# Fitting a nanobody to a DUF971 protein

A surface that mixes arginines with greasy side chains poses a chemical problem. Arginine offers both a charged tip to pair with and a hydrocarbon stem to lean on, and burying any charge costs it its water. Where should a binder offer charge, and where nonpolar bulk?

The target is a DUF971 domain-containing protein from Paraburkholderia, and the binder is a nanobody. All structures and binding changes here are computed predictions, not experimental observations.

Target sequence: MNTPLEVRNAPDALSLVWPSGETQRFAHADLRRACPCAACRSARLGGNTLEIAEAIRVREIAPMGYGVQLVFSDGHDRGIFPWRWFEQFDARR

Starting nanobody: QVQLQESGGGLVQAGGSLRLSCAASGNIDDDYPTGWYRQAPGKEREFVAAILWEDYTYYADSVKGRFTISRDNAKNTVYLQMNSLKPEDTAVYYCASDPGEYWGQGTQVTVSS

Backbone model:
Amino acid sequence: MNTPLEVRNAPDALSLVWPSGETQRFAHADLRRACPCAACRSARLGGNTLEIAEAIRVREIAPMGYGVQLVFSDGHDRGIFPWRWFEQFDARR
Amino acid sequence: QVQLQESGGGLVQAGGSLRLSCAASGNIDDDYPTGWYRQAPGKEREFVAAILWEDYTYYADSVKGRFTISRDNAKNTVYLQMNSLKPEDTAVYYCASDPGEYWGQGTQVTVSS
């Protein structure tokens, strides 16, 4: 399994540095909108657009061994983002 | 709320097998990640295996090919099949569901040489 060398939480983005030297950046709001937890997936499948403030931030990052739990400033703490999720994410944002 | 109960631990000789169970009570979504972690005396708790939505599975490198995580939704139970056990697998094994919020009490696994 490919695991990043570093995960950085900056005010405007979460950044991952991979063993290849490749760096990814994710706006905090994009992560919150894409949260893979059951409630968030259900809302998206139902056609509901979540209203996420652009000022939202990742407050906590907890290692899970296979990815990270992200805790957001709106109190949302259900999101587990596997390393595979980040590798598969389209960087077009 | 959710309560988790581990079972299936015990004493086994190296090369042997055990199956751990993590039974959940309460309302657990099939899509919620469930993980197994272990802690040996004097060491930090470490990741062992996880099963995620759509039954994606992840394993620590130290257990790949020997351990298999699976889920029985009818019983609200996640299993860890542990084969080819080694003395270094000796630890208290914990299951966790709903990240960081719900943990079982742990089950001891002891592998003798």

Numbering runs sequentially along each chain rather than following an antibody scheme. Mutations are always in the binder, and each mutant is compared with the baseline, the best design so far.

## The binding loops around target Tyr66 and Ile80

At the start, the binder's CDR1 loop meets target Ala38, Arg41 and Ile80. CDR2 and the framework surround target Tyr66, while CDR3 lies against target Arg78.

Does Tyr58 to His hurt or help binding?

Result: It is predicted to hurt, so the baseline stays. Tyr58, in CDR2, packs against target Tyr66, Pro82 and Arg84, whereas the mutant cannot be placed reliably. The smaller, more polar histidine ring may cover this patch poorly.

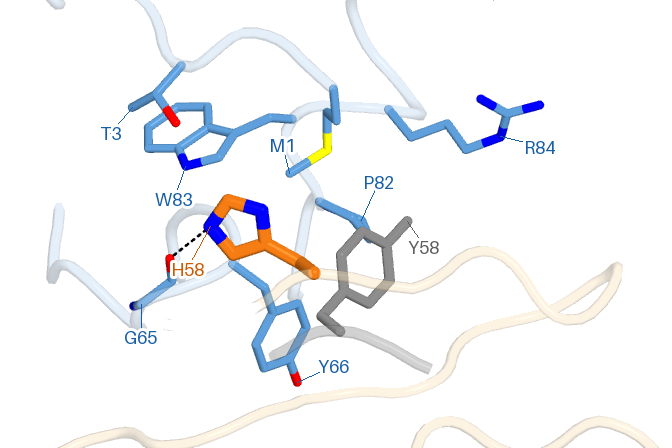
Tyr58 to His near target Tyr66, Pro82 and Arg84, with the old side chain gray, the new one orange and target residues blue. Dashes in these pictures mark polar contacts in a single prediction; a bond that most other predictions lack is treated as absent in the text.

Do Asp31 to Gly and Asp98 to Gln damage binding?

Result: They don't; predicted binding is about level, and the baseline is unchanged. Salt bridges from Asp31 to target Arg41 and from Asp98 to target Arg78 disappear. Gln98 instead rests on target Met64 and Ile80, and other binder residues reach target Met1 and Cys37, perhaps compensating.

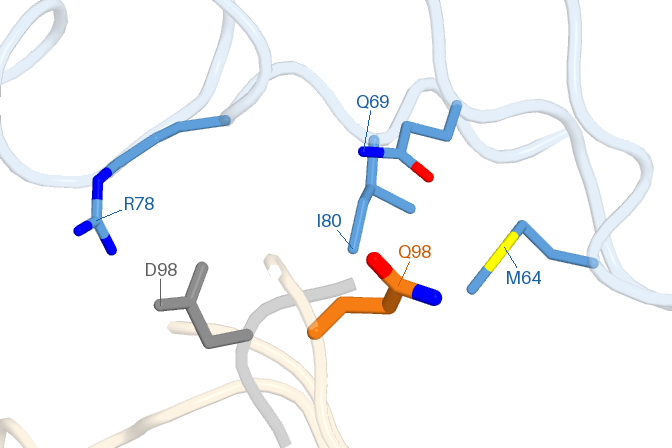
Asp98 to Gln beside target Met64, Arg78 and Ile80.

How do Tyr32 to Leu and Gly100 to Leu affect complex formation?

Result: Complex formation is predicted to be favoured, and both mutations enter the baseline. Position 32 has no lasting target contact either way. In CDR3, Leu100 reaches target Met64, where glycine had no side chain to offer. This nonpolar contact is a plausible cause, though neither mutation is tested alone.

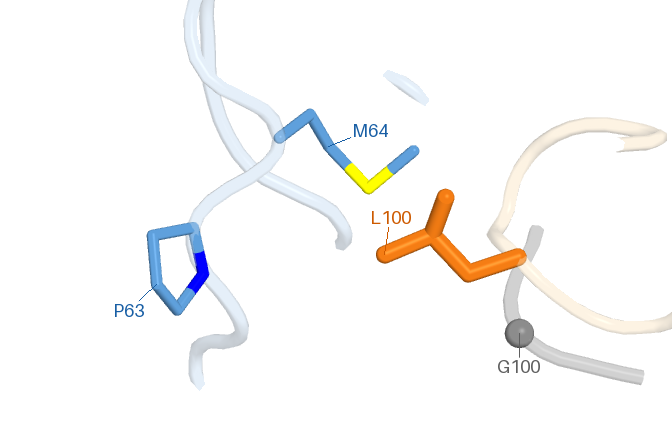
Gly100 to Leu beside target Pro63 and Met64.

Do Ala50 to Trp and Tyr58 to Phe hurt or help?

Result: They are predicted to hurt badly and are dropped. Both original residues touch target Tyr66, and the mutant has no dependable binding pose. Tryptophan may overfill alanine's space, while phenylalanine removes a hydroxyl; either could matter.

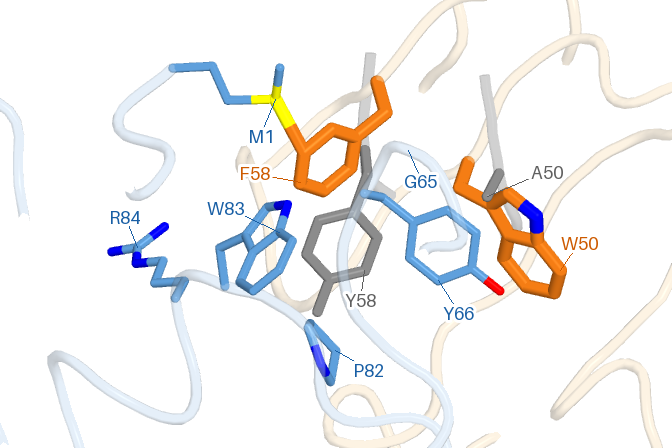
Ala50 to Trp and Tyr58 to Phe around target Tyr66 and Pro82.

Do Pro33 to Glu and Leu52 to Tyr damage binding?

Result: They do; predicted binding suffers greatly, and neither is kept. Pro33 grazes target Ile80 and Leu52 sits on target Tyr66. With no credible pose for the mutant, crowding of these nonpolar residues is only a guess.

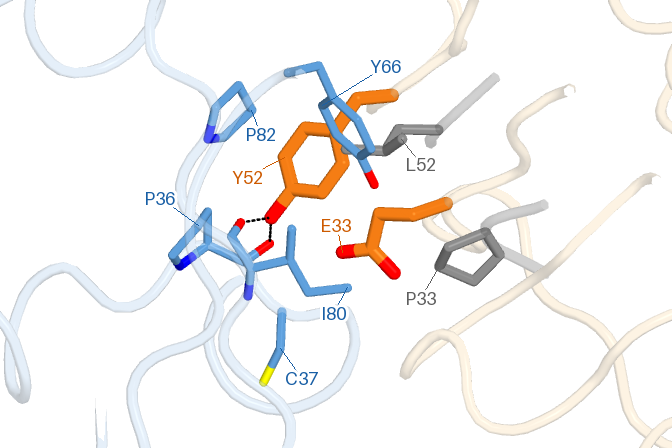
Pro33 to Glu and Leu52 to Tyr near target Tyr66, Ile80 and Pro82.

## CDR3 and its neighbours, from target Met64 to Arg78

What does Glu101 to Arg do to complex formation?

Result: The prediction favours the complex, and Arg101 joins the baseline. Glu101 forms a salt bridge with target Arg78, but in the starting design it also lies near the like-charged target Asp77. Arginine trades the bridge for a hydrogen bond to the backbone of target Pro63 and packing on target Met64, which suggests that its reach is useful.

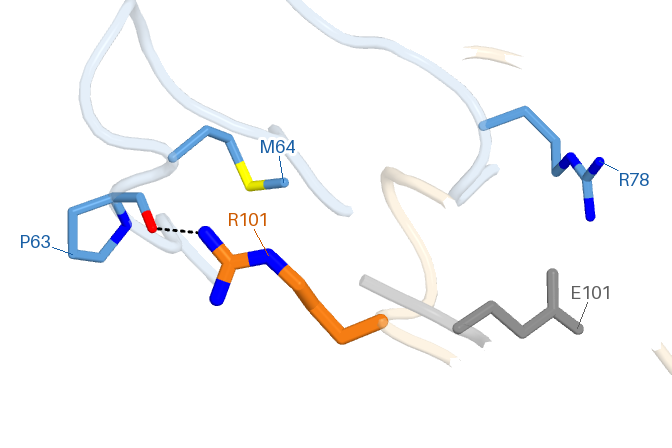
Glu101 to Arg among target Pro63, Met64 and Arg78.

Do Pro99 to Leu and Leu100 to Gly hurt or help?

Result: They hurt severely in the prediction, so the baseline stands. Leu99 keeps proline's contacts with target Gln69, Arg78 and Ile80. Leu100, by now against target Arg78, gives way to a glycine that only brushes target Met64. Binder Asp98 and Arg101 also leave that methionine, so the loop may have lost support.

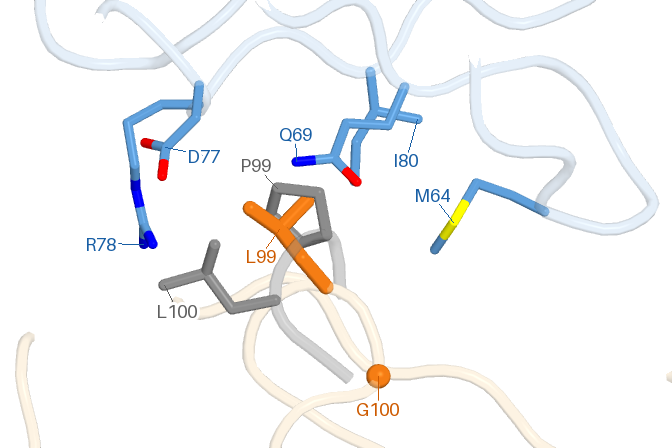
Pro99 to Leu and Leu100 to Gly near target Met64, Gln69, Arg78 and Ile80.

Do Ala50 to Ile and Asp98 to Met damage binding?

Result: Yes, predicted binding falls sharply, and both are discarded. Ile50 still touches target Tyr66 and Met98 still touches target Met64, but the hydrogen bond from Asp98 to target Tyr66 is gone. That loss, or the branched bulk at position 50, could be responsible.

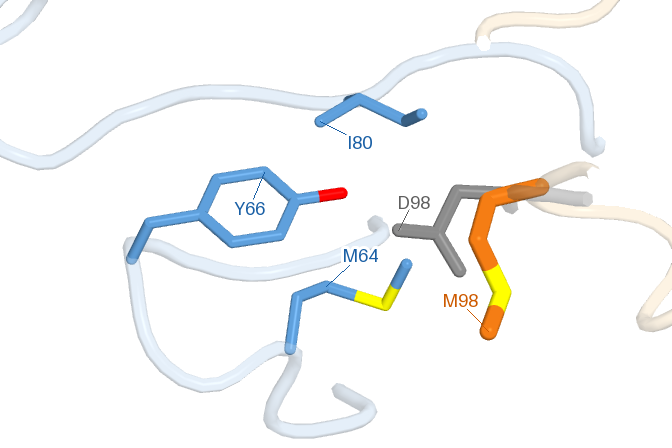
Asp98 to Met beside target Met64, Tyr66 and Ile80.

How do Pro33 to Thr and Ala50 to Tyr affect complex formation?

Result: The complex is predicted to be strongly disfavoured, leaving the baseline intact. Thr33 only skims target Ile80, where proline packs, and binder Pro99 loses target Gln69. Tyr50 stays on target Tyr66, but its ring may wedge the surfaces apart. A new salt bridge from binder Asp31 to target Arg78 evidently does not compensate.

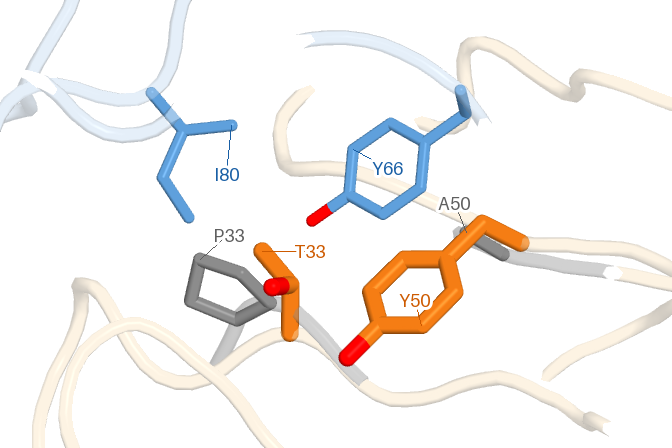
Pro33 to Thr and Ala50 to Tyr beside target Tyr66 and Ile80.

Do Glu54 to Gly and Pro99 to Asn hurt or help?

Result: They are predicted to hurt greatly and are set aside. Glycine forfeits Glu54's salt bridge with target Arg41 and offers nothing instead. Asn99 hydrogen-bonds to the backbone of target Asp77 but stops packing on target Arg78. A polar amide may be a poor substitute for hydrocarbon here.

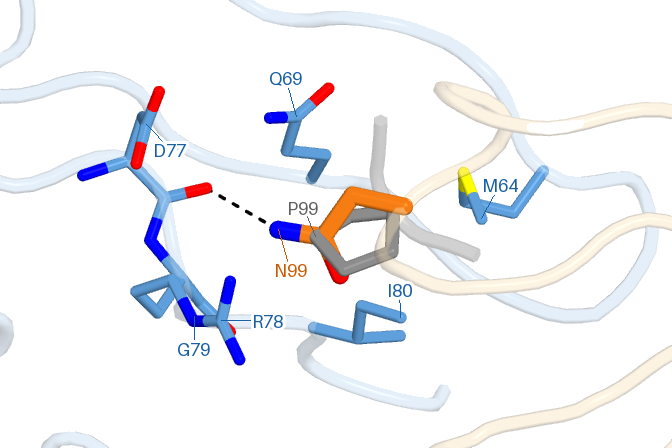
Pro99 to Asn among target Gln69, Asp77, Arg78 and Ile80.

Do Ala50 to Phe and Asp98 to Leu damage binding?

Result: They do, heavily, in the prediction, and neither is retained. No trustworthy pose emerges. Leucine cannot make Asp98's hydrogen bond to target Tyr66, and phenylalanine again adds bulk beside that ring. Enlarging Ala50 keeps accompanying large losses, though always with a second mutation.

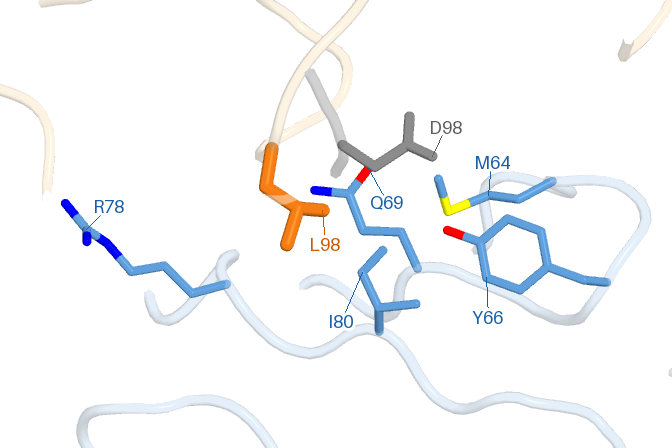
Asp98 to Leu near target Met64, Tyr66 and Ile80.

What do Pro33 to Asp and Pro99 to Leu do to complex formation?

Result: Complex formation is predicted to be favoured, making this the baseline. Asp33 still meets target Ile80, and Leu99 still meets target Gln69, Arg78 and Ile80. Elsewhere, binder Asp31 pairs with target Arg78 and Glu54 packs on target Arg41, while Asp98 releases target Met64 and Tyr66. Replacing two rigid prolines may let the loops settle differently. Unlike the earlier Leu99 mutant, this one retains Leu100.

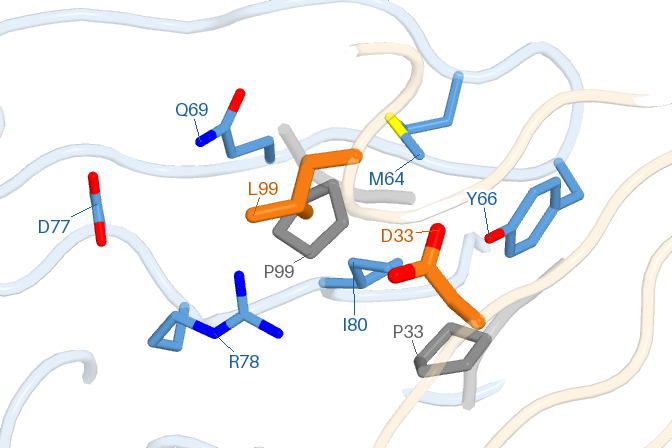
Pro33 to Asp and Pro99 to Leu near target Gln69, Arg78 and Ile80.

Do Asp33 to Ser and Tyr58 to Trp hurt or help?

Result: A large loss of binding is predicted, so both are dropped. Asp33 touches target Ile80 and Tyr58 spans target Tyr66, Pro82 and Arg84, but the mutant's placement is uncertain. Smaller and larger rings at position 58 have now both accompanied losses, suggesting a close fit for tyrosine.

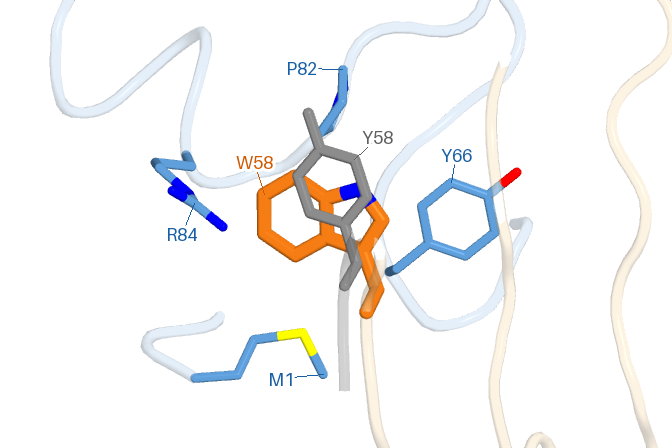
Tyr58 to Trp beside target Tyr66, Pro82 and Arg84.

Does reverting Leu99 to Pro damage binding?

Result: It does; predicted binding suffers, and Leu99 stays. Both residues touch target Gln69, Arg78 and Ile80, so the local partners do not explain the difference. More distant contacts with target Met1, Cys37 and Arg41 lapse, hinting at a shift in seating. This single mutation shows that leucine itself is preferred in this baseline.

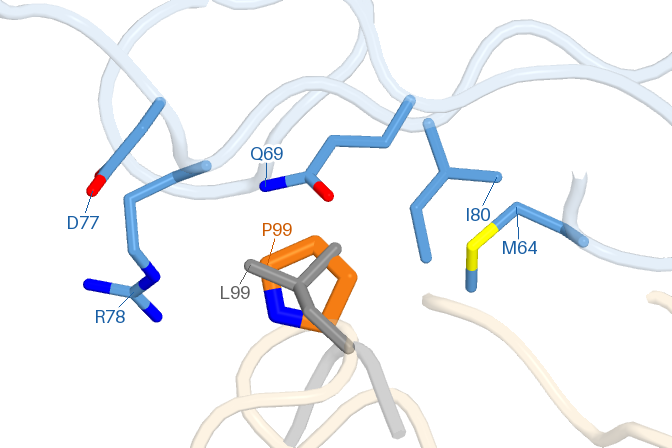
Leu99 to Pro among target Gln69, Arg78 and Ile80.

How do Thr57 to Ile and Arg101 to Tyr affect complex formation?

Result: The prediction strongly disfavours the complex, and the baseline holds. Thr57 only grazes target Arg84, while Arg101 now forms a salt bridge with target Asp77 despite lying near target Arg78. Neither replacement keeps a steady contact. Losing the charge pair seems the likelier cause, but it is not isolated.

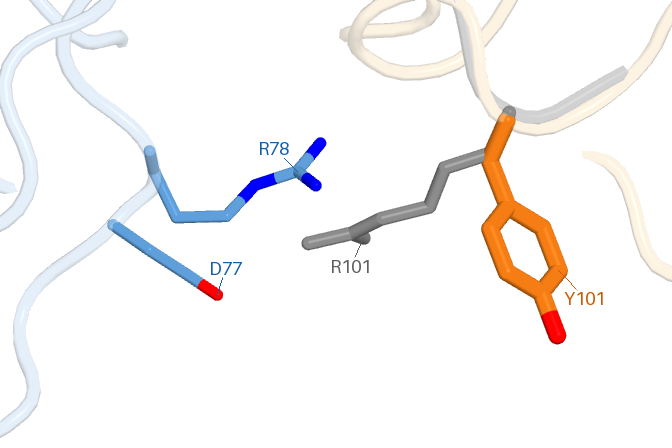
Arg101 to Tyr near target Asp77 and Arg78.

## CDR1 and CDR2 beside target Arg41 and Ile80

Do Asp33 to His and Glu54 to Gln hurt or help?

Result: They are predicted to hurt substantially, and neither is adopted. His33 remains against target Ile80. Gln54 loses the salt bridge to target Arg41 and most of the packing on it. Leaving that arginine poorly engaged may be costly, as may removing the charge at position 33.

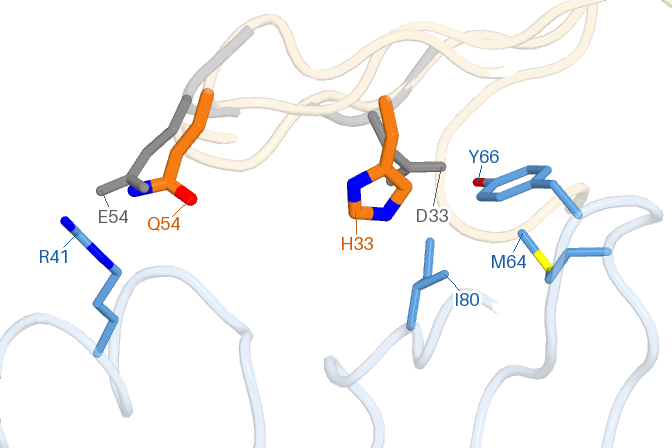
Asp33 to His and Glu54 to Gln near target Arg41 and Ile80.

Do Trp53 to Phe and Glu54 to Leu damage binding?

Result: They don't; predicted binding improves, and both enter the baseline. Phe53 keeps tryptophan's contacts with target Cys37 and Ala38 and adds target Pro36 and Arg41, perhaps because the smaller ring nestles closer. Leu54 gives up the salt bridge yet still packs on target Arg41. Together they suggest that nonpolar cover can replace a charge pair here.

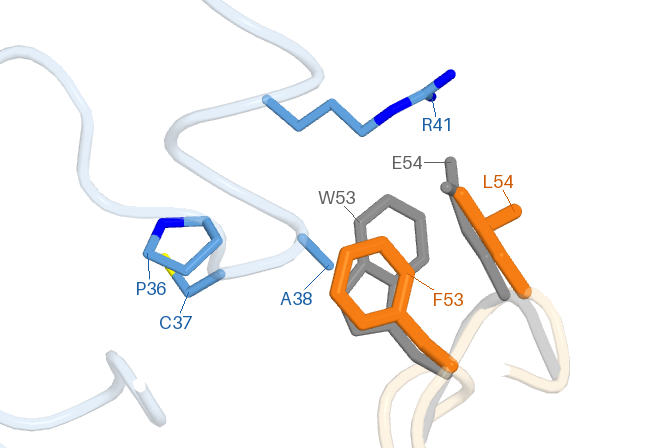
Trp53 to Phe and Glu54 to Leu against target Pro36, Cys37, Ala38 and Arg41.

What do Asp33 to Tyr and Leu54 to Met do to complex formation?

Result: The complex is predicted to be strongly disfavoured, so the baseline remains. Met54 still packs on target Arg41. Tyr33 touches target Met64 as well as Ile80, but binder Leu99 loses target Arg78. The large ring may displace CDR3, although methionine could contribute to the loss.

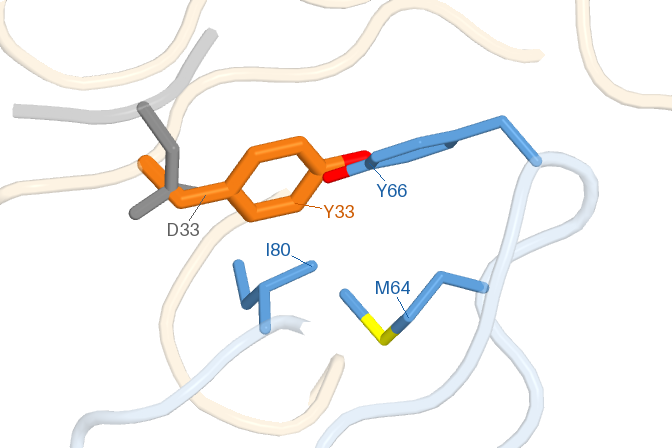
Asp33 to Tyr beside target Met64, Tyr66 and Ile80.

## The interface as a whole

The best design carries Tyr32 to Leu, Pro33 to Asp, Trp53 to Phe, Glu54 to Leu, Pro99 to Leu, Gly100 to Leu and Glu101 to Arg. It is predicted to bind far better than the starting nanobody, and its interface is modelled with confidence.

Final nanobody: QVQLQESGGGLVQAGGSLRLSCAASGNIDDDLDTGWYRQAPGKEREFVAAILFLDYTYYADSVKGRFTISRDNAKNTVYLQMNSLKPEDTAVYYCASDLLRYWGQGTQVTVSS

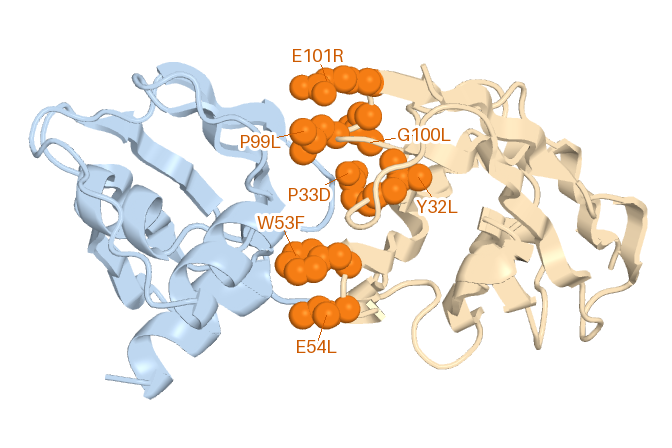
The final complex, with the target pale blue, the binder pale orange and side chains that differ from the start as orange spheres.

The predictions favour a closely fitted, largely nonpolar interface. Binder Phe47, a small Ala50, Leu52 and Tyr58 surround target Tyr66, with Tyr58 extending to target Pro82 and Arg84. Binder Phe53 and Leu54 cover target Arg41. In CDR3, Leu99 lies on target Gln69, Arg78 and Ile80, and Leu100 on target Met64.

Polar groups have particular places. Binder Asp31 and Asp98 pair with target Arg78, while framework Tyr37 and Asp61 hydrogen-bond to the backbones of target Met64 and Met1. Aspartate at binder position 33, beside target Ile80, appears in the best design, although its contacts do not explain why. Arginine is favoured over glutamate at binder position 101, yet its partners vary, and the final model shows only its proximity to the like-charged target Arg78.

The predictions argue against enlarging binder Ala50, replacing Tyr58, or cutting positions 54 and 100 down to glycine, though most of that evidence comes from paired mutations. They favour side chains that fit the available space and pack against the target's arginines, even where that means giving up a salt bridge.